Student: A tryptophan sits among the greasy helical side chains of this site on Ergosterol biosynthetic protein 28, from leotiomyceta. The binder is an 83-residue miniprotein.

Target sequence: MASAYLPQHDGLLPYFLIYAGASAIIHSAVCYAQSPRTSLRAFSGPASPVKTPEQGLLARVYGVKNIYTGMIRLSAAYALTNAALYDLAAATFAGVLFLYGTELLVYRTVRMKEGSFAFVTAGTGLVWMLLQRDWYLSS

Starting design: MDYEEAMDRIKEAESKEEIADILAELFEDAKSPESYFEAFFLFGFVVAALSPGDDEKTEEYLSGLPGGEKLVEVYRAIRRLRN

Structure prediction before any mutation:
Amino acid sequence: MASAYLPQHDGLLPYFLIYAGASAIIHSAVCYAQSPRTSLRAFSGPASPVKTPEQGLLARVYGVKNIYTGMIRLSAAYALTNAALYDLAAATFAGVLFLYGTELLVYRTVRMKEGSFAFVTAGTGLVWMLLQRDWYLSS
Amino acid sequence: MDYEEAMDRIKEAESKEEIADILAELFEDAKSPESYFEAFFLFGFVVAALSPGDDEKTEEYLSGLPGGEKLVEVYRAIRRLRN
């Protein structure tokens, strides 16, 4: 009975996707429930504005992005042989690398300390999904 | 430590803990966009190599990349630690 909630594919990637998807959904809840000081903590680089309640809209927009990200990753975890979902889930990790990379290096609103978890998680997900794509899609 | 040195050390590592230490050092030493890319690439590469999958398909994919022969060698070394 509990097996209906577990991914059916062999391998560890489905569990990583559930973790990464659930984390995104949880952070969306944080974006709505807590102040920008908490919800936008990763965006604490030298060019980042002082966190105030007026940034609540930005935090909630970021939260909505995390909802889509989480839905894609959770859906892919249960359908890894679906190439479109597989590639969309990989794209969510590439998107995080793009966002955090540009905010670290160009706009200077991210510090590596607060952003390192996002970089490591997204880098791991992207590379893992690229290296094992043929296995998951053919299984 | 740089990317090439990290790959050589990972290839010769005798435990997963040793690899984790190598990756942590590489990440701590990263100072440029290129070095960050190299660090998270190696982190994901190691995770994939330690995870169940189709080693033959993965090695075929790696062999098509720039520097693919060395990547396959390092992949095989990590695989021996998978159990």
């Amino acid at each position: 009975m509990a097996s209906a909630y577990l991914p059916q594919h062999d391998g560890l990637l489905p569990y990583f996707l559930i973790y990464a998807g659930a984390s995104a959904i949880i952070h969306s809840a944080v974006c709505y429930a807590q102040s920008p000081r908490t919800s936008l903590r990763a965006f604490s680089g030298p060019a980042s504005p002082v966190k105030t309640p007026e940034q609540g809209l930005l935090a909630r927009v970021y939260g909505v992005k995390n909802i889509y990200t989480g839905m894609i990753r959770l859906s892919a975890a249960y359908a890894l042989t679906n190439a479109a979902l597989y590639d969309l889930a990989a794209a969510t990790f590439a998107g995080v690398l793009f966002l955090y990379g540009t905010e670290l290096l160009v706009y200077r609103t991210v510090r590596m300390k607060e952003g390192s978890f996002a970089f490591v998680t997204a880098g791991t997900g992207l590379v893992w999904m690229l290296l094992q794509r043929d296995w998951y899609l053919s299984s | 430590m740089d990317y090439e040195e990290a790959m050589d050390r990972i290839k010769e590592a005798e435990s997963k803990e040793e690899i984790a230490d190598i990756l942590a050092e590489l990440f701590e030493d990263a100072k440029s966009p290129e070095s960050y890319f190299e660090a998270f690439f190696l982190f994901g590469f190691v995770v994939a190599a330690l995870s169940p999958g189709d080693d033959e398909k993965t090695e075929e994919y790696l062999s098509g990349l720039p520097g693919g022969e060395k990547l396959v060698e390092v992949y095989r070394a990590i695989r021996r630690l998978r159990n």

How do they meet?

Tutor: The binder's third helix lies along the target from L105 to that tryptophan, W128. The following loop and fourth helix reach Q132, D134 and W135. All structures and binding effects here are computed, not measured.

Student: The first round makes F40L and V47A in the binder's third helix. What happens?

Tutor: A large predicted gain, so this becomes the parent for further mutations. F40 lay against the target's L97 and G123, whereas L40 meets F119. A47 keeps W128 but lets go of T124, and binder F27 picks up target S116. Leucine may fit this hydrophobic surface more comfortably than a rigid ring, though the round cannot separate the mutations.

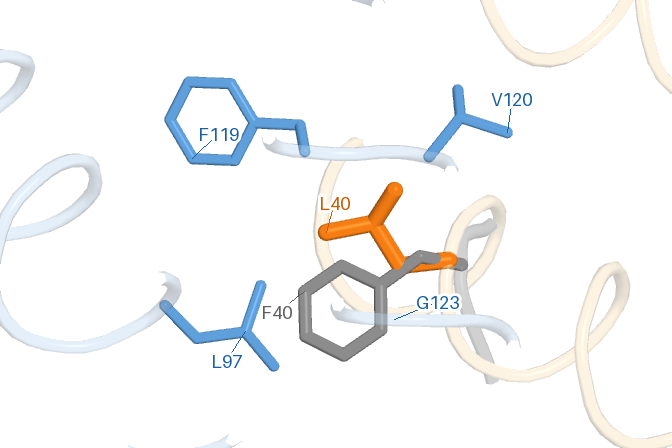
F40L near target L97, F119, V120 and G123, with the old side chain gray, the new one orange and target residues blue. Dashes in these pictures mark polar contacts in a single prediction; the text counts only contacts that most of the models share.

Student: What about K31E with S32D, in the loop before that helix?

Tutor: The pair is predicted to bind better and is carried forward. Neither position holds a steady target contact, before or after. Elsewhere, binder L40 adds V120, F45 meets L131 and S51 hydrogen bonds to W128. Acidic residues can stabilize the start of a helix, so the benefit may be indirect.

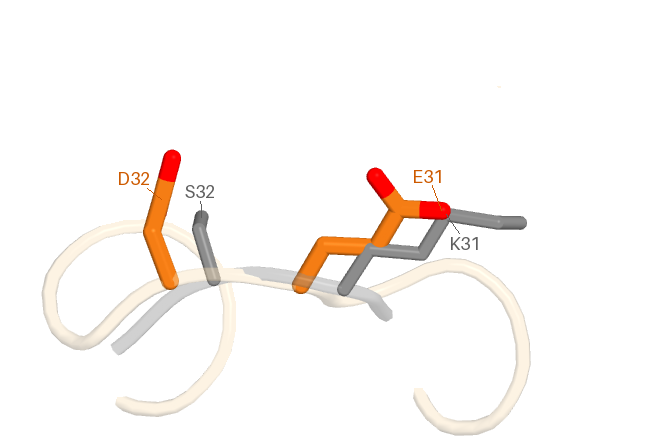
K31E and S32D, with no target residue near enough to be drawn.

Student: And P33Q with F41L?

Tutor: The predicted effect is strongly negative, with no reliable placement of the binder. In the parent, P33 rests on target L105 and F41 on V127. Glutamine brings a flexible polar group to a greasy contact, and leucine has less surface than phenylalanine. Either could be responsible.

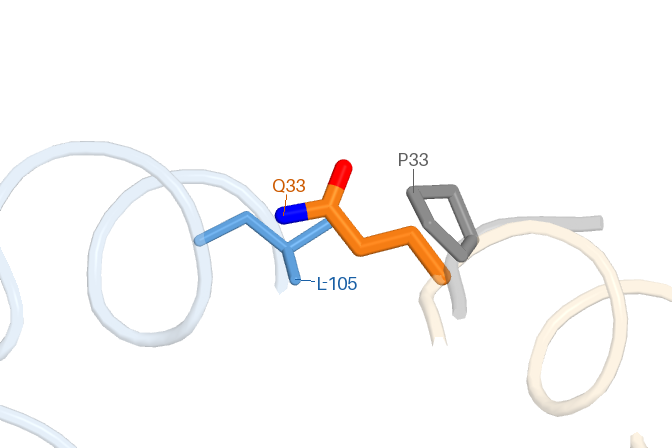
P33Q beside target L105, with the variant laid onto the parent's pose.

Student: How do F45I and S51W fare?

Tutor: They are far inferior by the score. I45 only grazes the target's L131, where F45 sat firmly. W51 still touches L12 and W128 but lacks serine's hydrogen bonds to W128 and Q132, and the backbone bonds from binder A48 and P52 to Q132 disappear. The big ring may crowd this turn, and a new salt bridge from binder K57 to D134 does not make up the loss.

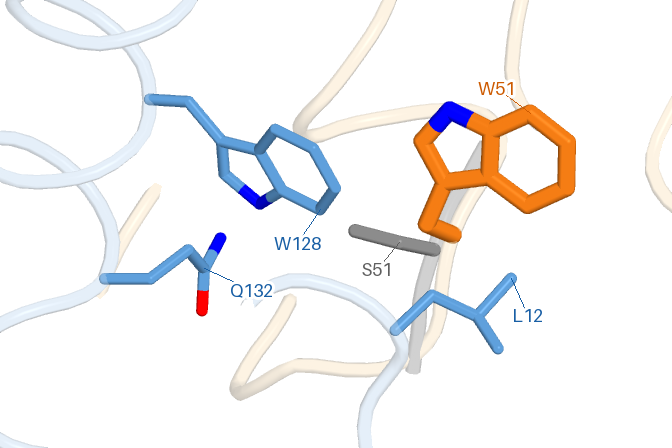
S51W among target L12, W128 and Q132.

Student: What does L40Q do alone?

Tutor: It gives a large predicted loss. Q40 keeps target F119 but trades V120 for G123, and binder F45 and S51 lose contacts farther along. Glutamine is close to leucine in size, so the likely cost is placing a polar amide against a nonpolar patch.

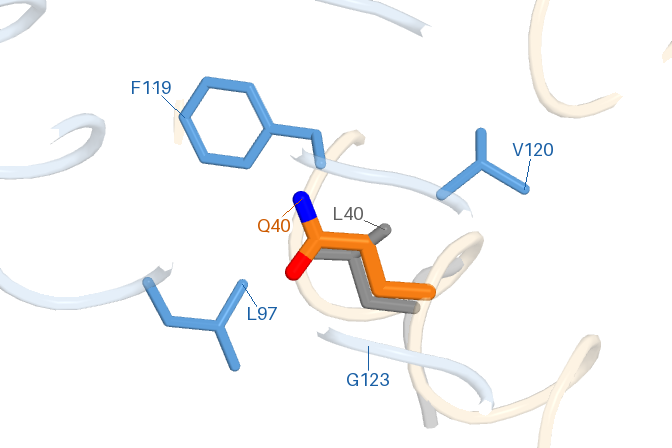
L40Q near target L97, F119, V120 and G123.

Student: And K57S, in the fourth helix?

Tutor: The predicted effect is neutral, and the parent stays. K57 only brushes the target's D134 and S138, while S57 sits against D134. Lysine's charge seems to contribute little here, despite the nearby acid.

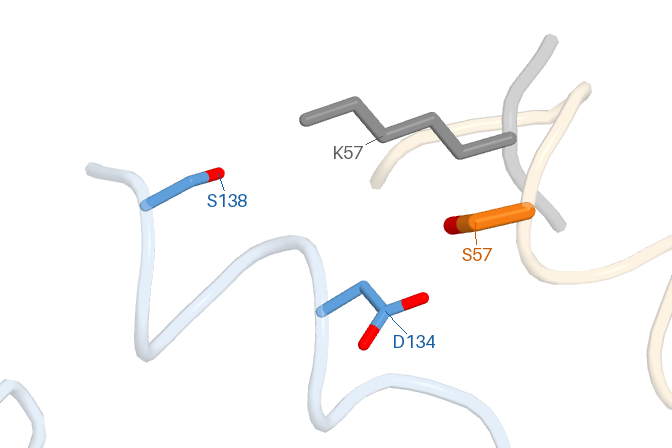
K57S beside target D134 and S138.

Student: What comes of P52G with D54E?

Tutor: They are expected to hurt badly, and the complex has no dependable pose. Binder P52 had nestled against target G11 and L12 with its backbone bonded to Q132, while D54 touched W135. Glycine removes the ring and loosens the loop, and glutamate pushes the charge farther out. Their shares of the loss are unknown.

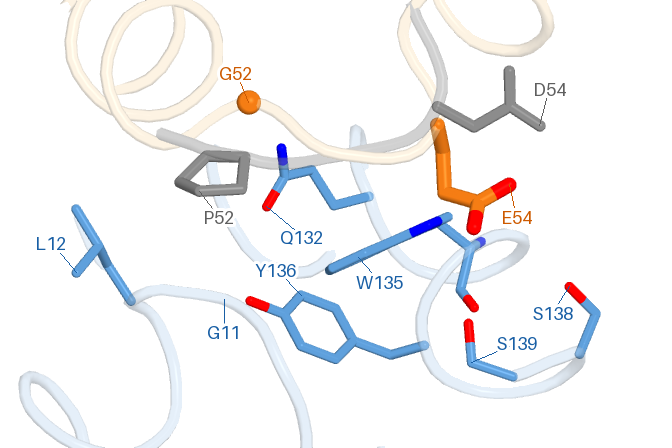
P52G and D54E laid onto the parent's pose, near target G11, L12, Q132 and W135.

Student: Suppose P52A is paired with F43K?

Tutor: That variant is predicted to bind far worse, again without a trustworthy pose. Binder F43 had covered target V120, a poor partner for a charged lysine. Alanine also lacks the proline ring that met G11 and L12. Both are plausible causes.

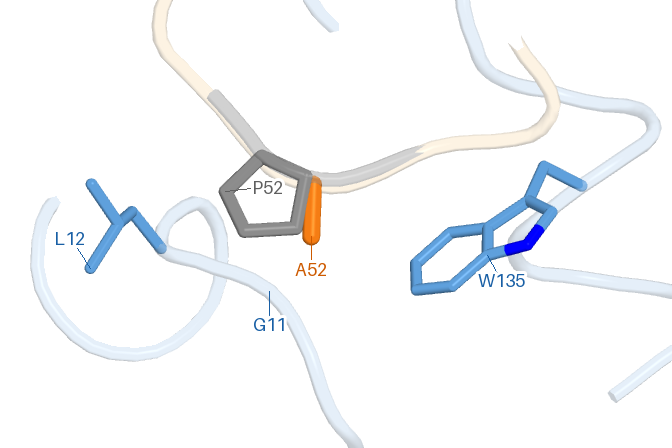
P52A near target G11, L12 and W135.

Student: What about F27Y, in the second helix?

Tutor: It is about level by the score and is not kept. Both rings contact the target's M112, S116, F119 and V120. Tyrosine adds a hydrogen bond to the M112 backbone, while binder F45 loses L131. A new hydrogen bond need not pay, since its partners must give up bonds to water.

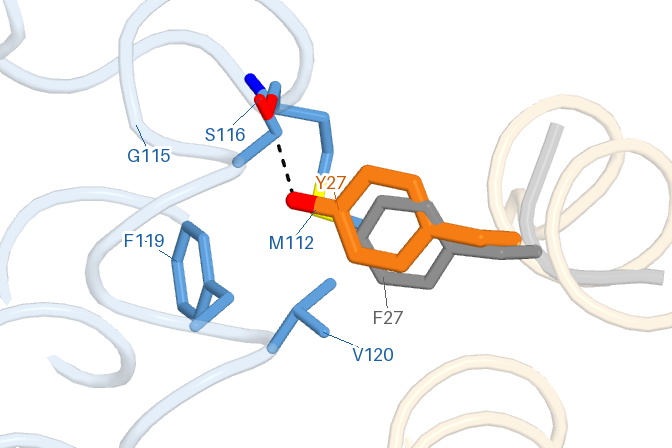
F27Y against target M112, S116, F119 and V120.

Student: How does A47V do, restoring the original residue?

Tutor: It brings a predicted gain and becomes the parent. Alanine touched only target W128, while valine's branches reach T124 too, probably filling a small gap. Binder Y36 gains F119 and a hydrogen bond to the M112 backbone, and F37 meets L104, although F27 draws away. This suggests F40L drove the first round's gain, though the surrounding sequence now differs.

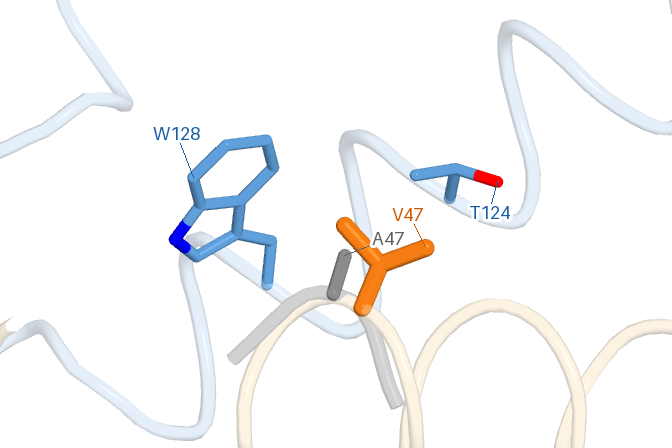
A47V beside target T124 and W128.

Student: And Y61I, in the fourth helix?

Tutor: No real change is predicted, so Y61 stays. Tyrosine spans the target's L130 and L131, and isoleucine reaches only L131. Binder F45 and A48 lose L131, while F27 and F37 gain contacts elsewhere. An aromatic ring appears optional here.

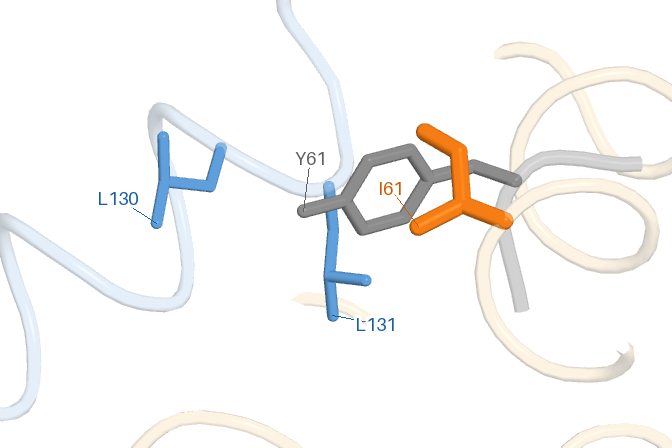
Y61I beside target L130 and L131.

Student: What does L40I do?

Tutor: It is expected neither to help nor to hurt, and leucine remains. I40 holds target F119 but releases V120, which binder F27 picks up. Beside the glutamine result, this suggests that nonpolar character matters more than the exact branching.

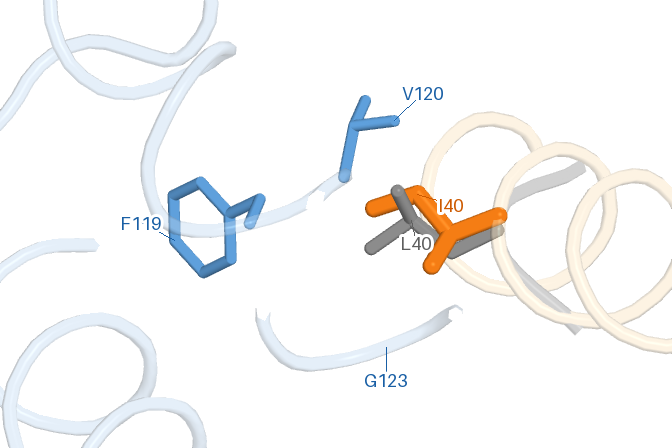
L40I near target F119, V120 and G123.

Student: How about P33Q with S51T?

Tutor: The predicted loss is large, and no convincing pose emerges. The parent uses P33 against target L105 and S51 against W128. Threonine keeps the hydroxyl but adds a methyl that might crowd the turn. P33Q has now appeared in two variants without a settled pose, which casts suspicion on it without isolating it.

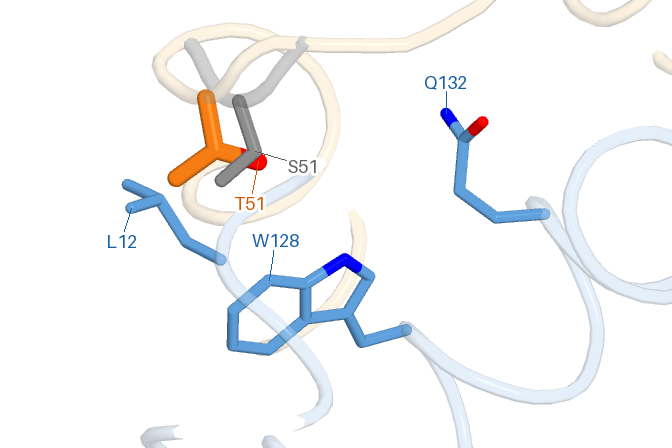
S51T near target L12, W128 and Q132.

Student: And F27L with K57R?

Tutor: Together they are predicted to bind much worse. The mutated positions hardly explain it: residue 27 skims target V120 either way, and residue 57 stays against D134. Elsewhere, binder Y36 and T58 lose hydrogen bonds to the backbone of M112 and L131, and F37 leaves L104. The binder may be seated less well overall.

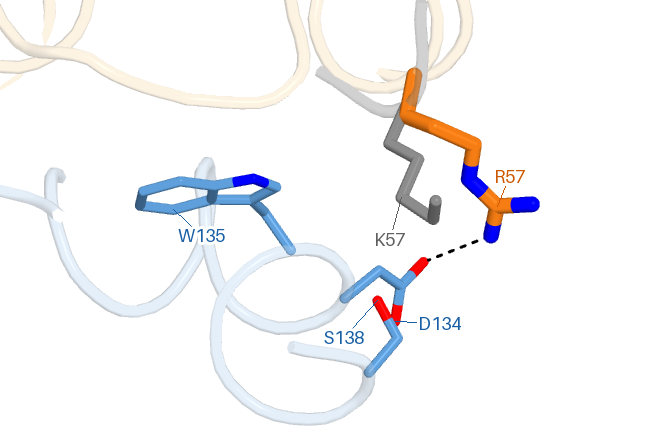
K57R near target D134, W135 and S138.

Student: What happens with F43K and S51V?

Tutor: The predicted effect is sharply negative. K43 still lies on target V120, and V51 touches L12 as well as W128, but binder F37 loses L104 and Y61 loses L130. Retained contacts can hide poor chemistry: lysine brings charge to a greasy surface, and valine has no hydroxyl. Either may be costly.

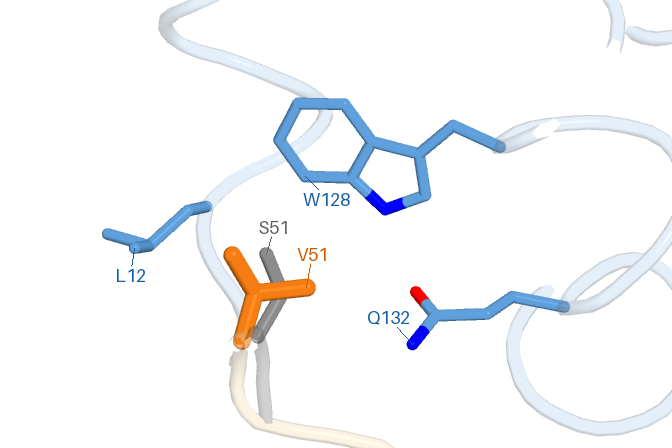
S51V among target L12, W128 and Q132.

Student: What of A48L with Y61W?

Tutor: They prove far inferior by the score, and the binder shifts. A48 fitted against target W128 and L131, its backbone bonded to Q132, whereas L48 retains only W128. W61 trades L130 for V127. At the other end, binder P33 moves from L105 to K113 and Y36 leaves M112. Added bulk at either position may lever the helix out of place.

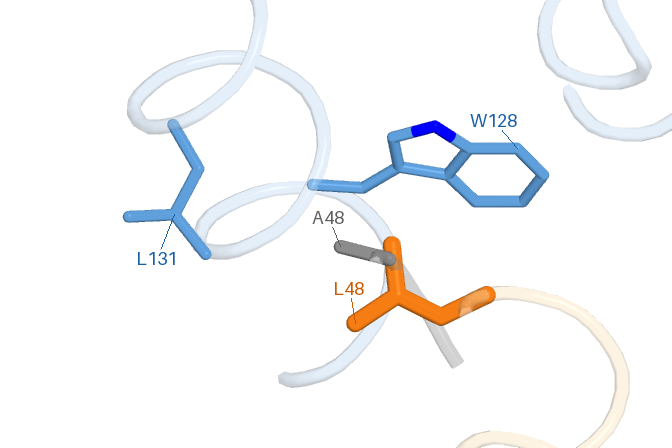
A48L beside target W128 and L131.

Student: And L40R?

Tutor: It is expected to hurt greatly. R40 keeps target F119 but loses V120, and nearby binder Y36 gives up F119 and its hydrogen bond to M112. Isoleucine also lost V120 without a penalty, so the likelier problem is charge on a nonpolar patch.

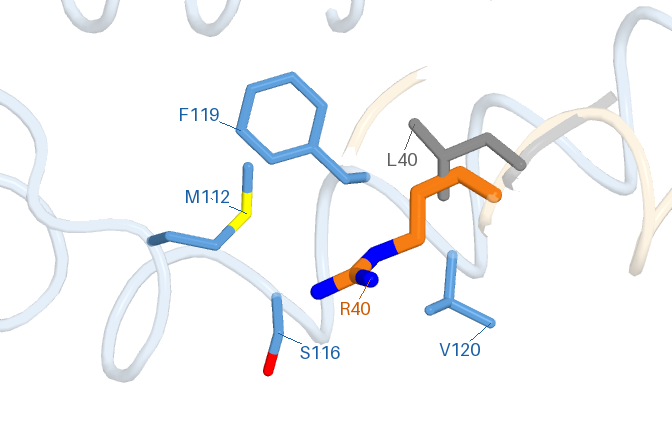
L40R near target M112, S116, F119 and V120.

Student: Which design comes out best overall?

Tutor: The parent made by A47V, which is predicted to bind far better than the start. It carries K31E, S32D and F40L, with V47 restored.

Final design: MDYEEAMDRIKEAESKEEIADILAELFEDAEDPESYFEALFLFGFVVAALSPGDDEKTEEYLSGLPGGEKLVEVYRAIRRLRN

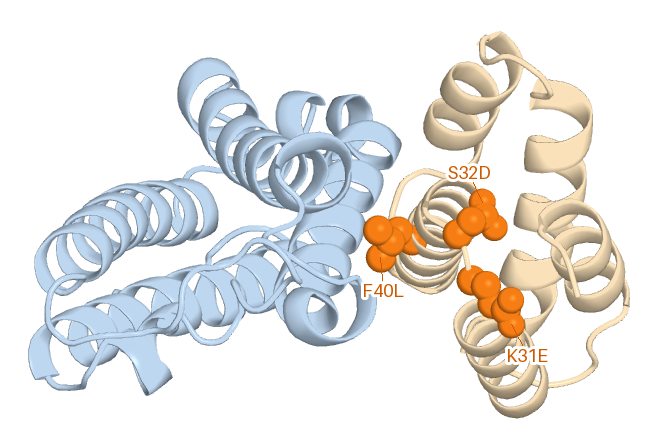
The whole final complex, with the target pale blue, the binder pale orange and side chains that differ from the start as orange spheres.

Student: So what does this target want from a binder?

Tutor: The predictions favor a long hydrophobic helix face with closely fitted side chains. The clearest evidence is for leucine or isoleucine at binder position 40, against target F119, and valine over alanine at 47, against T124 and W128. Binder Y36, F37, F41, F43 and F45 complete that face, from the target's L104 and M112 to L131.

They also favor keeping P33 against L105, and the compact A48, S51 and P52 around W128 and Q132, although those positions change only in paired mutations. The acidic pair at 31 and 32 is favored without direct contact. There is room for tyrosine at 27, serine at 57 or isoleucine at 61. Avoid glutamine or arginine at 40, and be wary of charge at 43, extra bulk at 48 or 51, and the loss of either proline.